# Nanobody edits at the surface of a DUF695 domain-containing protein

The target was a DUF695 domain-containing protein from Actinomycetota, possibly a single domain of the full protein. The binding site combined β-strands bearing aromatic side chains with neighboring helices rich in acidic residues.

Target sequence: MRAYLPMTIDGVRNFYLQKSCVPEIVYAPTIKFITANPELDDEEAEYEISMIAARASGGFVIAVELAEKEVSQHNEETIEILHEIIWDRVEALFVYDSVEDELTWYATQEVGDYLQSVGNK

Starting nanobody: QVKLEESGGGLVQAGGSLRLSCAASGRNVSRYVIGWFRQTPGKERELVAAIGGRSGSTHYADSVKGRFTISRDNAKSTVYLQMNSLKPEDTAVYYCAAGRGPFFWAYWGPGTQVTVSS

The two are predicted to dock like this:
Amino acid sequence: MRAYLPMTIDGVRNFYLQKSCVPEIVYAPTIKFITANPELDDEEAEYEISMIAARASGGFVIAVELAEKEVSQHNEETIEILHEIIWDRVEALFVYDSVEDELTWYATQEVGDYLQSVGNK
Amino acid sequence: QVKLEESGGGLVQAGGSLRLSCAASGRNVSRYVIGWFRQTPGKERELVAAIGGRSGSTHYADSVKGRFTISRDNAKSTVYLQMNSLKPEDTAVYYCAAGRGPFFWAYWGPGTQVTVSS
């Protein structure tokens, strides 16, 4: 399943450099969320979850792919996971613009260049 | 709403080149991620390349890296796929698609046929 990690710039940088993180909160389009929002199709539900993560973030959202066995509990908008998340699971970086309430996508292979372009921290 | 229309498809010899165009119109279309997909009969559509709206960030499938280039001209509301060193296995219907990220493809063009002869 795809999940969304709200982060600060320091969180993104540390995850990129360490190749792992233990996230404080993991947003995902859970069955409870989908059932509570029957007017949304699966893609719309996932988009809404990505925006919920963005609004809770420090400016960044990381999208990851998780195996079913890695998830221990499904809440309403979040999941509990068993282990750290490794960088190989990362599928996208999103930069959150809180003024426009929008996400801007960066490809995973460009995260290093993005971090260098915005400088330290 | 966003409307997409592909052009530039056709028949080409192996080793040749084509440039596909995706004309995109609609409110705030410059903010959308635009992707090129391809599909052969009996197979799932595959993402070939994508380009971010504001970021200009690009992604390529491994099978086309170094041969295909995606580019974007927001002033013309057009995304291009330059396809070089074409192979018979590149034969497919090519679709352009638009979405708010690489996982959310809400709008699709009707497709354009690319046929690469050996």

All structures and changes in binding were computed, not measured in the laboratory. Residues are numbered sequentially along each chain, without an antibody numbering scheme.

Of the binder's three recognition loops, CDR1 initially contacted target Glu102 and Trp105, CDR2 lay along target Trp105 to Glu110, and CDR3 spanned target Phe94 and the helix carrying Glu46 and Tyr47. Each round edited the best binder so far, termed the working design, and was compared with it.

## CDR3 at the acidic helix and CDR2 along the strand

Round 1 made Gly101→Leu in CDR3, where the glycine had only grazed target Phe94. The edit was predicted to strengthen binding and was carried forward. The leucine packed against target Glu46, Tyr47 and Phe94, probably filling space between helix and strand with a moderately sized hydrophobic group.

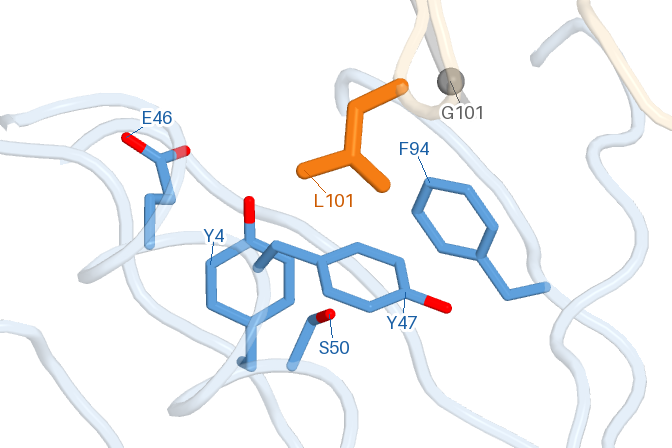
Gly101→Leu, with the old side chain in gray, the new one in orange and target residues, including Glu46, Tyr47 and Phe94, in blue. In every panel, a dashed line is a polar contact in that particular model; the text follows the consensus of the predictions, so the two can differ.

Round 2 made Ser57→Phe in CDR2. The serine had rested on target Tyr106 and hydrogen-bonded to target Glu110 and the Ala107 backbone. The variant was computed to be a much weaker binder than the working design. It could not be placed reliably, but a phenyl side chain cannot form those hydrogen bonds and may have been too large.

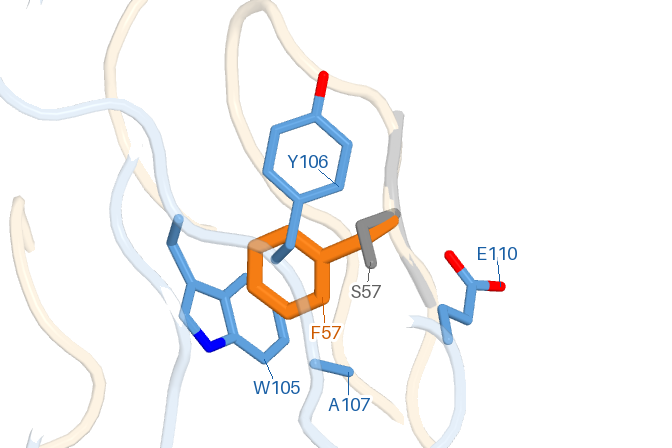
Ser57→Phe laid onto the earlier design's pose, near target Tyr106, Ala107 and Glu110.

Round 3 made Phe104→Leu, replacing a CDR3 ring that lay against target Asp42, Glu43 and Glu46. Modeling suggested that the binder retained about the same affinity, and the edit was not kept. Leucine still reached target Glu43 and Glu46, so an aromatic ring appeared unnecessary here.

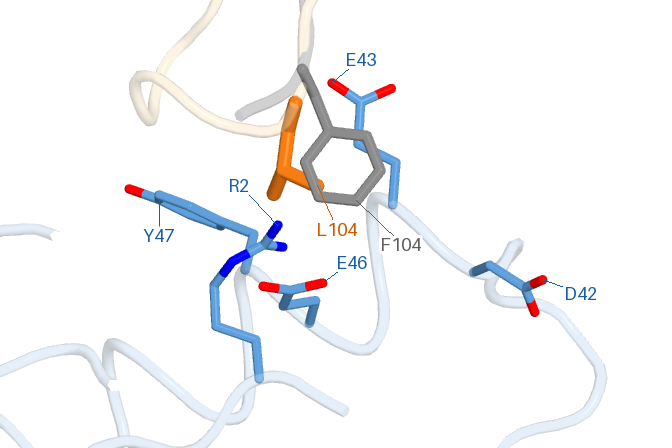
Phe104→Leu beside target Asp42, Glu43 and Glu46.

Round 4 made Gly52→Tyr at a CDR2 position in marginal contact with target Trp105. In the prediction, the mutant looked like a large step backward. No dependable binding geometry emerged, possibly because the position had little room for a side chain.

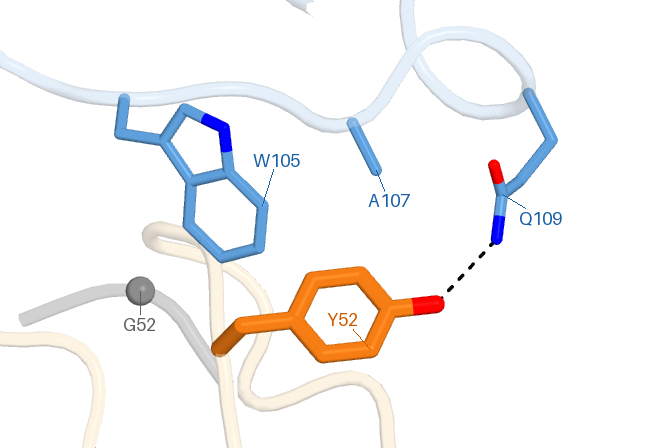
Gly52→Tyr near target Trp105, Ala107 and Gln109.

## CDR1 and CDR3 on the target strands

Round 5 made Arg31→Asn/Val33→Ile in CDR1. The arginine had formed salt bridges with target Glu100 and Glu102, and the valine had packed against target Trp105. The pair improved predicted binding and entered the working design. Binder Asn31 only skimmed target Glu102 to Thr104, the isoleucine stayed on target Trp105, and binder Arg100 gained a salt bridge to target Glu43. Isoleucine may have covered the tryptophan better, but neither edit was tested alone.

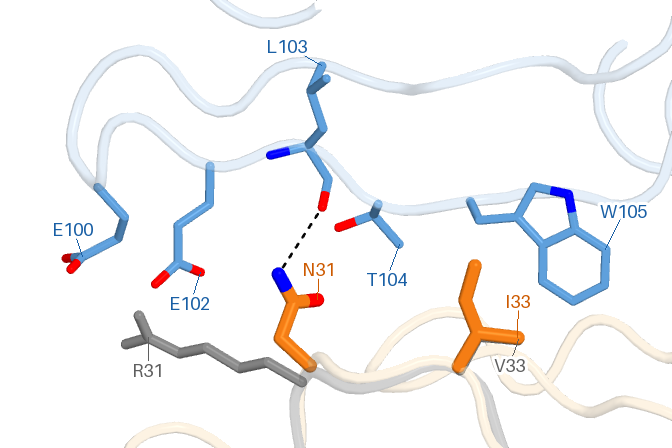
Arg31→Asn/Val33→Ile with target Glu100, Glu102, Thr104 and Trp105.

Round 6 made Phe103→Tyr in CDR3, where the ring contacted target Arg2, Ala63 and Glu91. The edit was predicted to leave binding essentially unchanged and was not adopted. Tyrosine hydrogen-bonded to target Tyr4 but lost the contact with target Glu91, perhaps an even exchange.

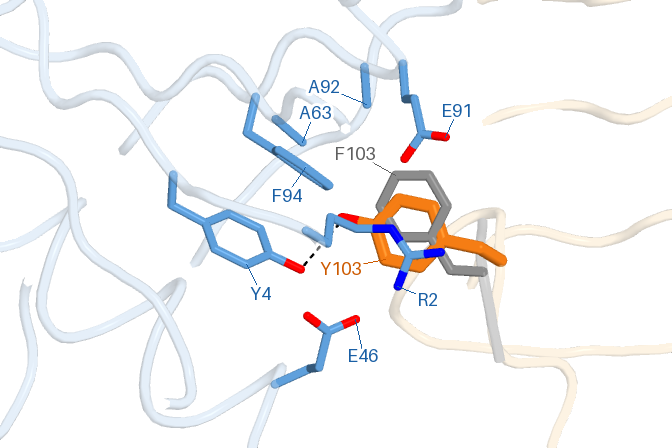
Phe103→Tyr among target Arg2, Tyr4, Ala63 and Glu91.

## Around target Trp105

Round 7 made Ile51→Leu/Ser55→Gly. The isoleucine had scarcely reached target Trp105, whereas the serine had hydrogen-bonded to that residue's backbone and leaned on target Tyr106. The variant was predicted to be by far the weaker binder. The leucine remained peripheral, the glycine backbone bonded to target Tyr106, and binder Thr58 lost a hydrogen bond to target Glu110. Binder Ser57 now bonded to the target Trp105 backbone, suggesting an unfavorable shift of CDR2 that either edit could have caused.

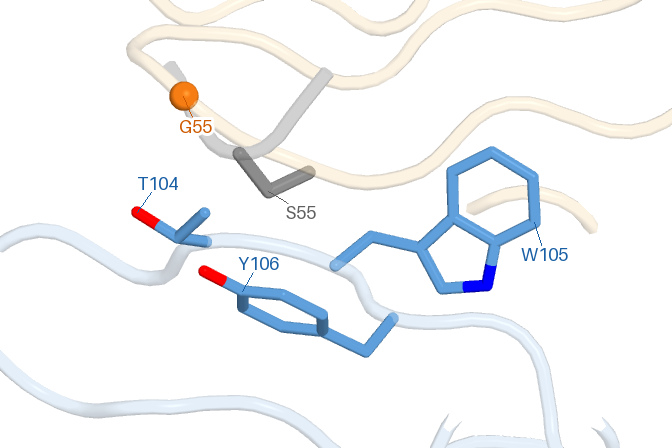
Ser55→Gly beside target Thr104, Trp105 and Tyr106.

Round 8 made Gly52→Leu, at the glycine that lightly touched target Trp105. Modeling suggested a large loss of affinity. As with tyrosine, the complex had no reliable arrangement, consistent with tight space or a backbone shape that required glycine.

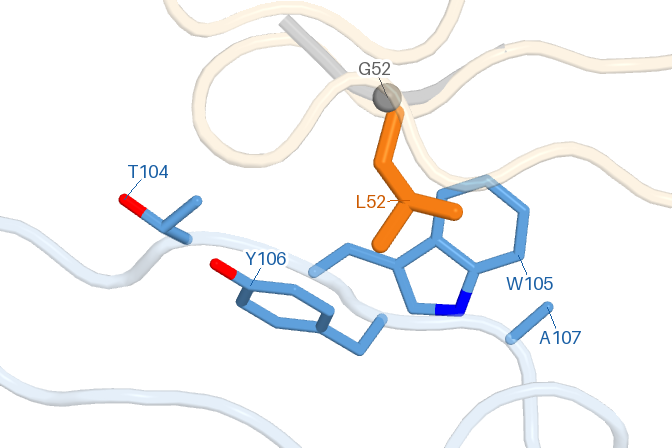
Gly52→Leu laid onto the earlier design's pose, near target Thr104 to Ala107.

Round 9 made Ile33→Phe/Ala50→Trp, changing residues that both packed against target Trp105. The computed result looked like a major setback. The binder could not be positioned with confidence; the added rings may have crowded the tryptophan, although their separate effects were unknown.

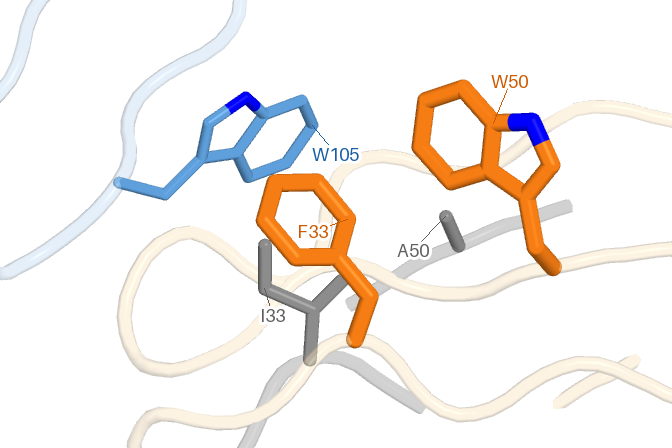
Ile33→Phe/Ala50→Trp with target Trp105.

Round 10 made Ile51→Pro, where contact with target Trp105 had been minimal. The edit sharply weakened predicted binding. No trustworthy pose remained to explain this, but proline removes a backbone hydrogen-bond donor and may have distorted the base of CDR2.

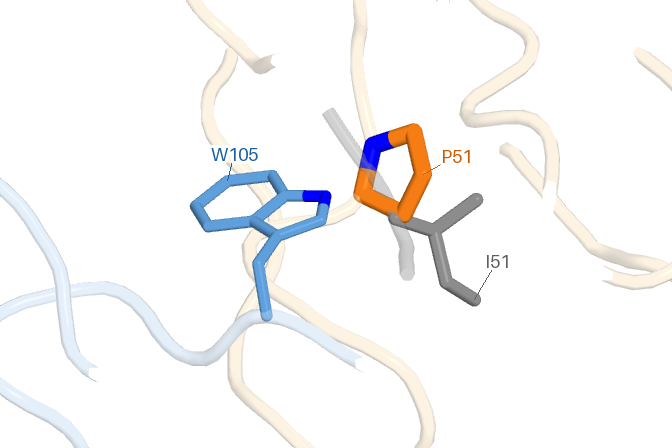
Ile51→Pro near target Trp105.

Round 11 made Pro102→Tyr in CDR3, where the proline lay against target Phe94 and Trp105. The edit was predicted to weaken binding. Tyrosine kept only the tryptophan contact, and binder Arg100 lost its salt bridge to target Glu43, although binder Phe103 gained packing against target Ala92 and Phe94. The compact, rigid proline probably held the loop in a more suitable shape.

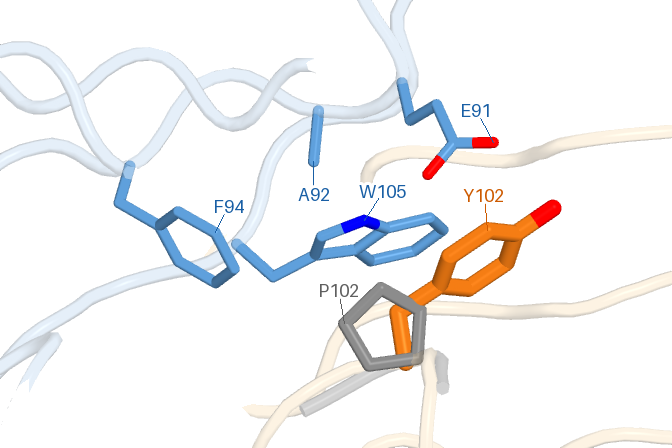
Pro102→Tyr with target Glu91, Ala92, Phe94 and Trp105.

## CDR2 beside target Tyr106 and Glu110

Round 12 made Ser57→Glu, replacing the serine that touched target Tyr106 and bonded to target Ala107 and Glu110. In the computation, this variant was much the weaker binder. Glutamate kept the packing but lost the hydrogen bonds, and binder Ser55 and Thr58 lost bonds as well. Together with the phenylalanine result, this suggested a need for a small hydroxyl side chain, with charge repulsion a possible further cost.

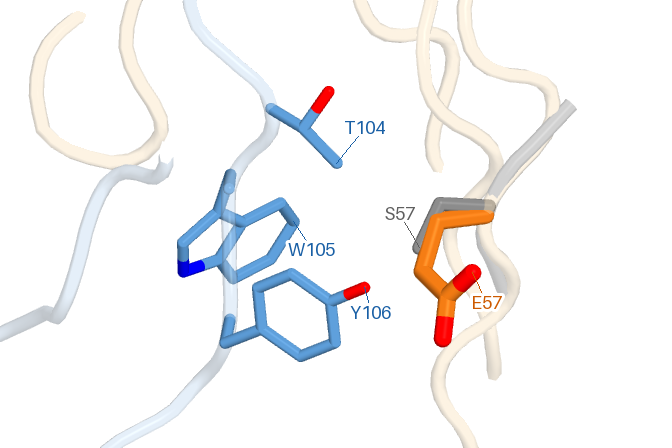
Ser57→Glu near target Thr104, Trp105 and Tyr106, with the earlier binder laid onto the new pose.

Round 13 made Ser55→Asp, at the serine that engaged target Tyr106 and the Trp105 backbone. Modeling indicated that the binder lost much of its affinity. Aspartate merely brushed target Thr104, and binder Thr58 no longer bonded to target Glu110. Unlike serine, a charged aspartate side chain cannot donate a hydrogen bond, which may have loosened the loop from the strand.

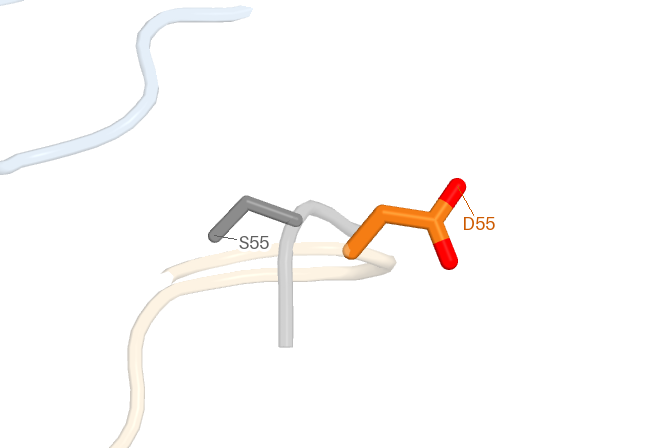
Ser55→Asp, with the earlier binder laid onto the new pose.

Round 14 made Ser57→Glu/Thr58→Asp. Both original side chains had hydrogen-bonded to target Glu110, and the threonine backbone had engaged target Gln109 and Glu110. As modeled, the mutant looked like a substantial step backward. Both new carboxylates sat near target Glu110, probably repelling it, and binder Ser55 lost its hold on the strand.

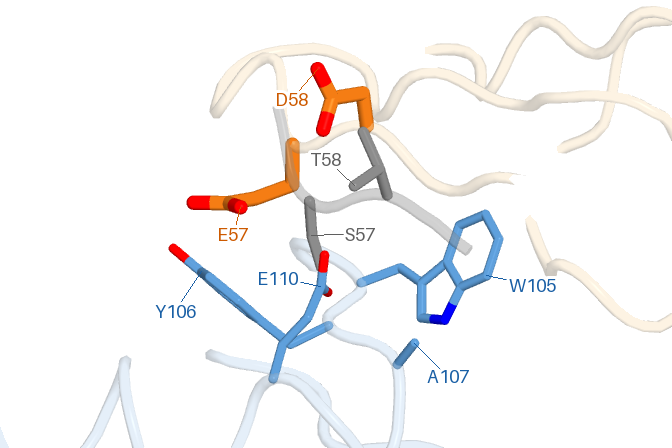
Ser57→Glu/Thr58→Asp beside target Tyr106, Ala107 and Glu110.

## The helix face and the Glu102–Tyr106 strand of the target

Round 15 made Leu101→Tyr/Phe104→Tyr. The leucine had contacted target Glu46, Tyr47 and Phe94, and the phenylalanine target Asp42, Glu43 and Glu46. The pair weakened predicted binding. Binder Tyr101 and Tyr104 hydrogen-bonded to target Tyr4 and Glu46, respectively, but binder Arg100 lost its contacts with target Glu43 and Tyr47. The added bulk may have displaced the arginine at a cost the new bonds did not repay.

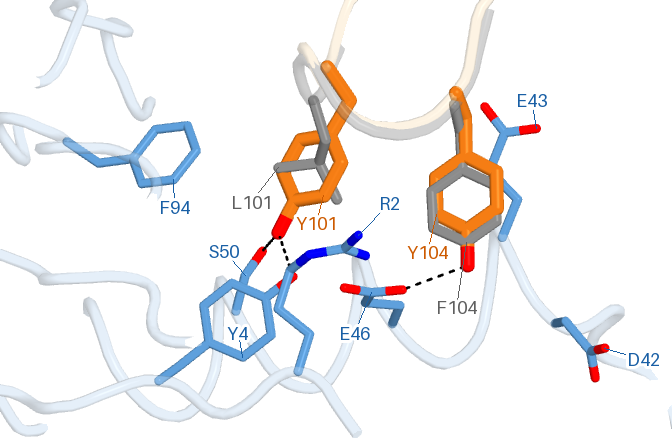
Leu101→Tyr/Phe104→Tyr among target Tyr4, Glu43, Glu46 and Phe94.

Round 16 made Ser55→Arg/Leu101→Gln, altering the serine on target Trp105 and Tyr106 and the leucine between the target helix and Phe94. The combination was predicted to weaken binding greatly. Arginine bonded to target Tyr106 in place of the Trp105 backbone, and glutamine retained only target Phe94. Loss of either the backbone bond or the helix packing could have contributed.

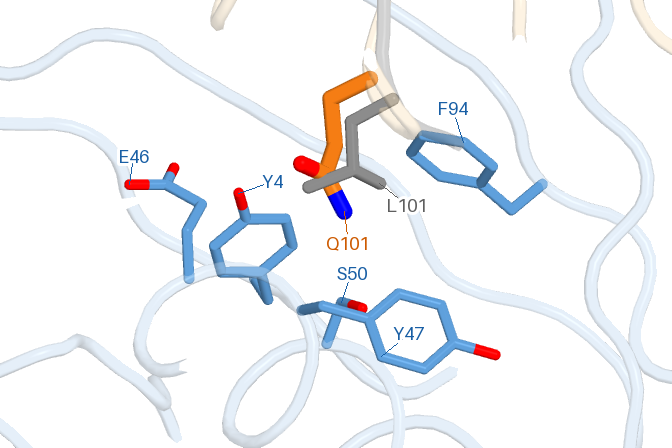
Leu101→Gln near target Glu46, Tyr47 and Phe94.

Round 17 made Asn28→Thr in CDR1, where the asparagine had faint contact with target Glu102. The variant was predicted to be the stronger binder and became the working design. Threonine made no persistent target contact, but binder Asn31 gained hydrogen bonds to target Glu102 and Thr104. The benefit was therefore probably indirect, arising from the shape of the loop.

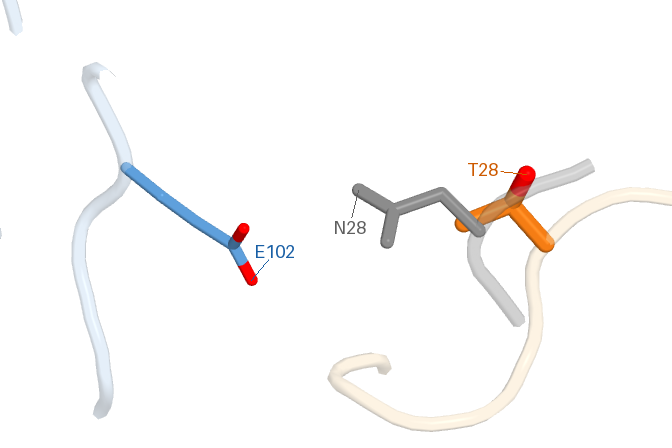
Asn28→Thr with target Glu102.

## The whole interface

The best design carried Asn28→Thr/Arg31→Asn/Val33→Ile/Gly101→Leu. It had a confidently modeled interface and was predicted to bind far better than the starting nanobody.

Final sequence: QVKLEESGGGLVQAGGSLRLSCAASGRTVSNYIIGWFRQTPGKERELVAAIGGRSGSTHYADSVKGRFTISRDNAKSTVYLQMNSLKPEDTAVYYCAAGRLPFFWAYWGPGTQVTVSS

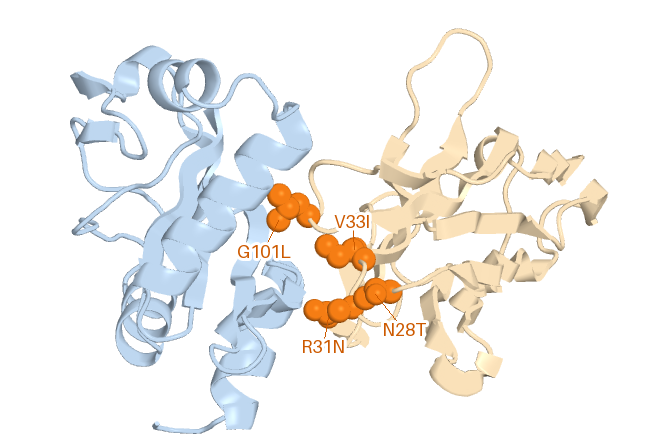
The final complex, with the target in pale blue, the binder in pale orange and side chains that differ from the start as orange spheres.

The predictions favored a binder that surrounded target Trp105 with compact nonpolar side chains, namely Ile33, Ala50 and Pro102, supported by binder His59. Along target Trp105 to Glu110, they favored the small hydroxyl residues Ser55, Ser57 and Thr58 of CDR2. In CDR3, hydrophobic Leu101 linked the target helix to target Phe94, and binder Arg100 paired with target Glu43. Binder position 103 tolerated tyrosine and position 104 leucine, without gain. In CDR1, the preferred arrangement had Thr28 accompanying an Asn31 that hydrogen-bonded to the target strand.

The predictions disfavored bulky replacements for binder Gly52 or Ser57, proline at position 51, added aromatic rings around target Trp105, and acidic side chains in the CDR2 segment from position 55 to 58. Extra hydrogen bonds did not reliably help when existing contacts were lost. Overall, they favored filling the space beside target Phe94 with a medium-sized aliphatic residue while preserving the close, hydrogen-bonded fit of CDR2.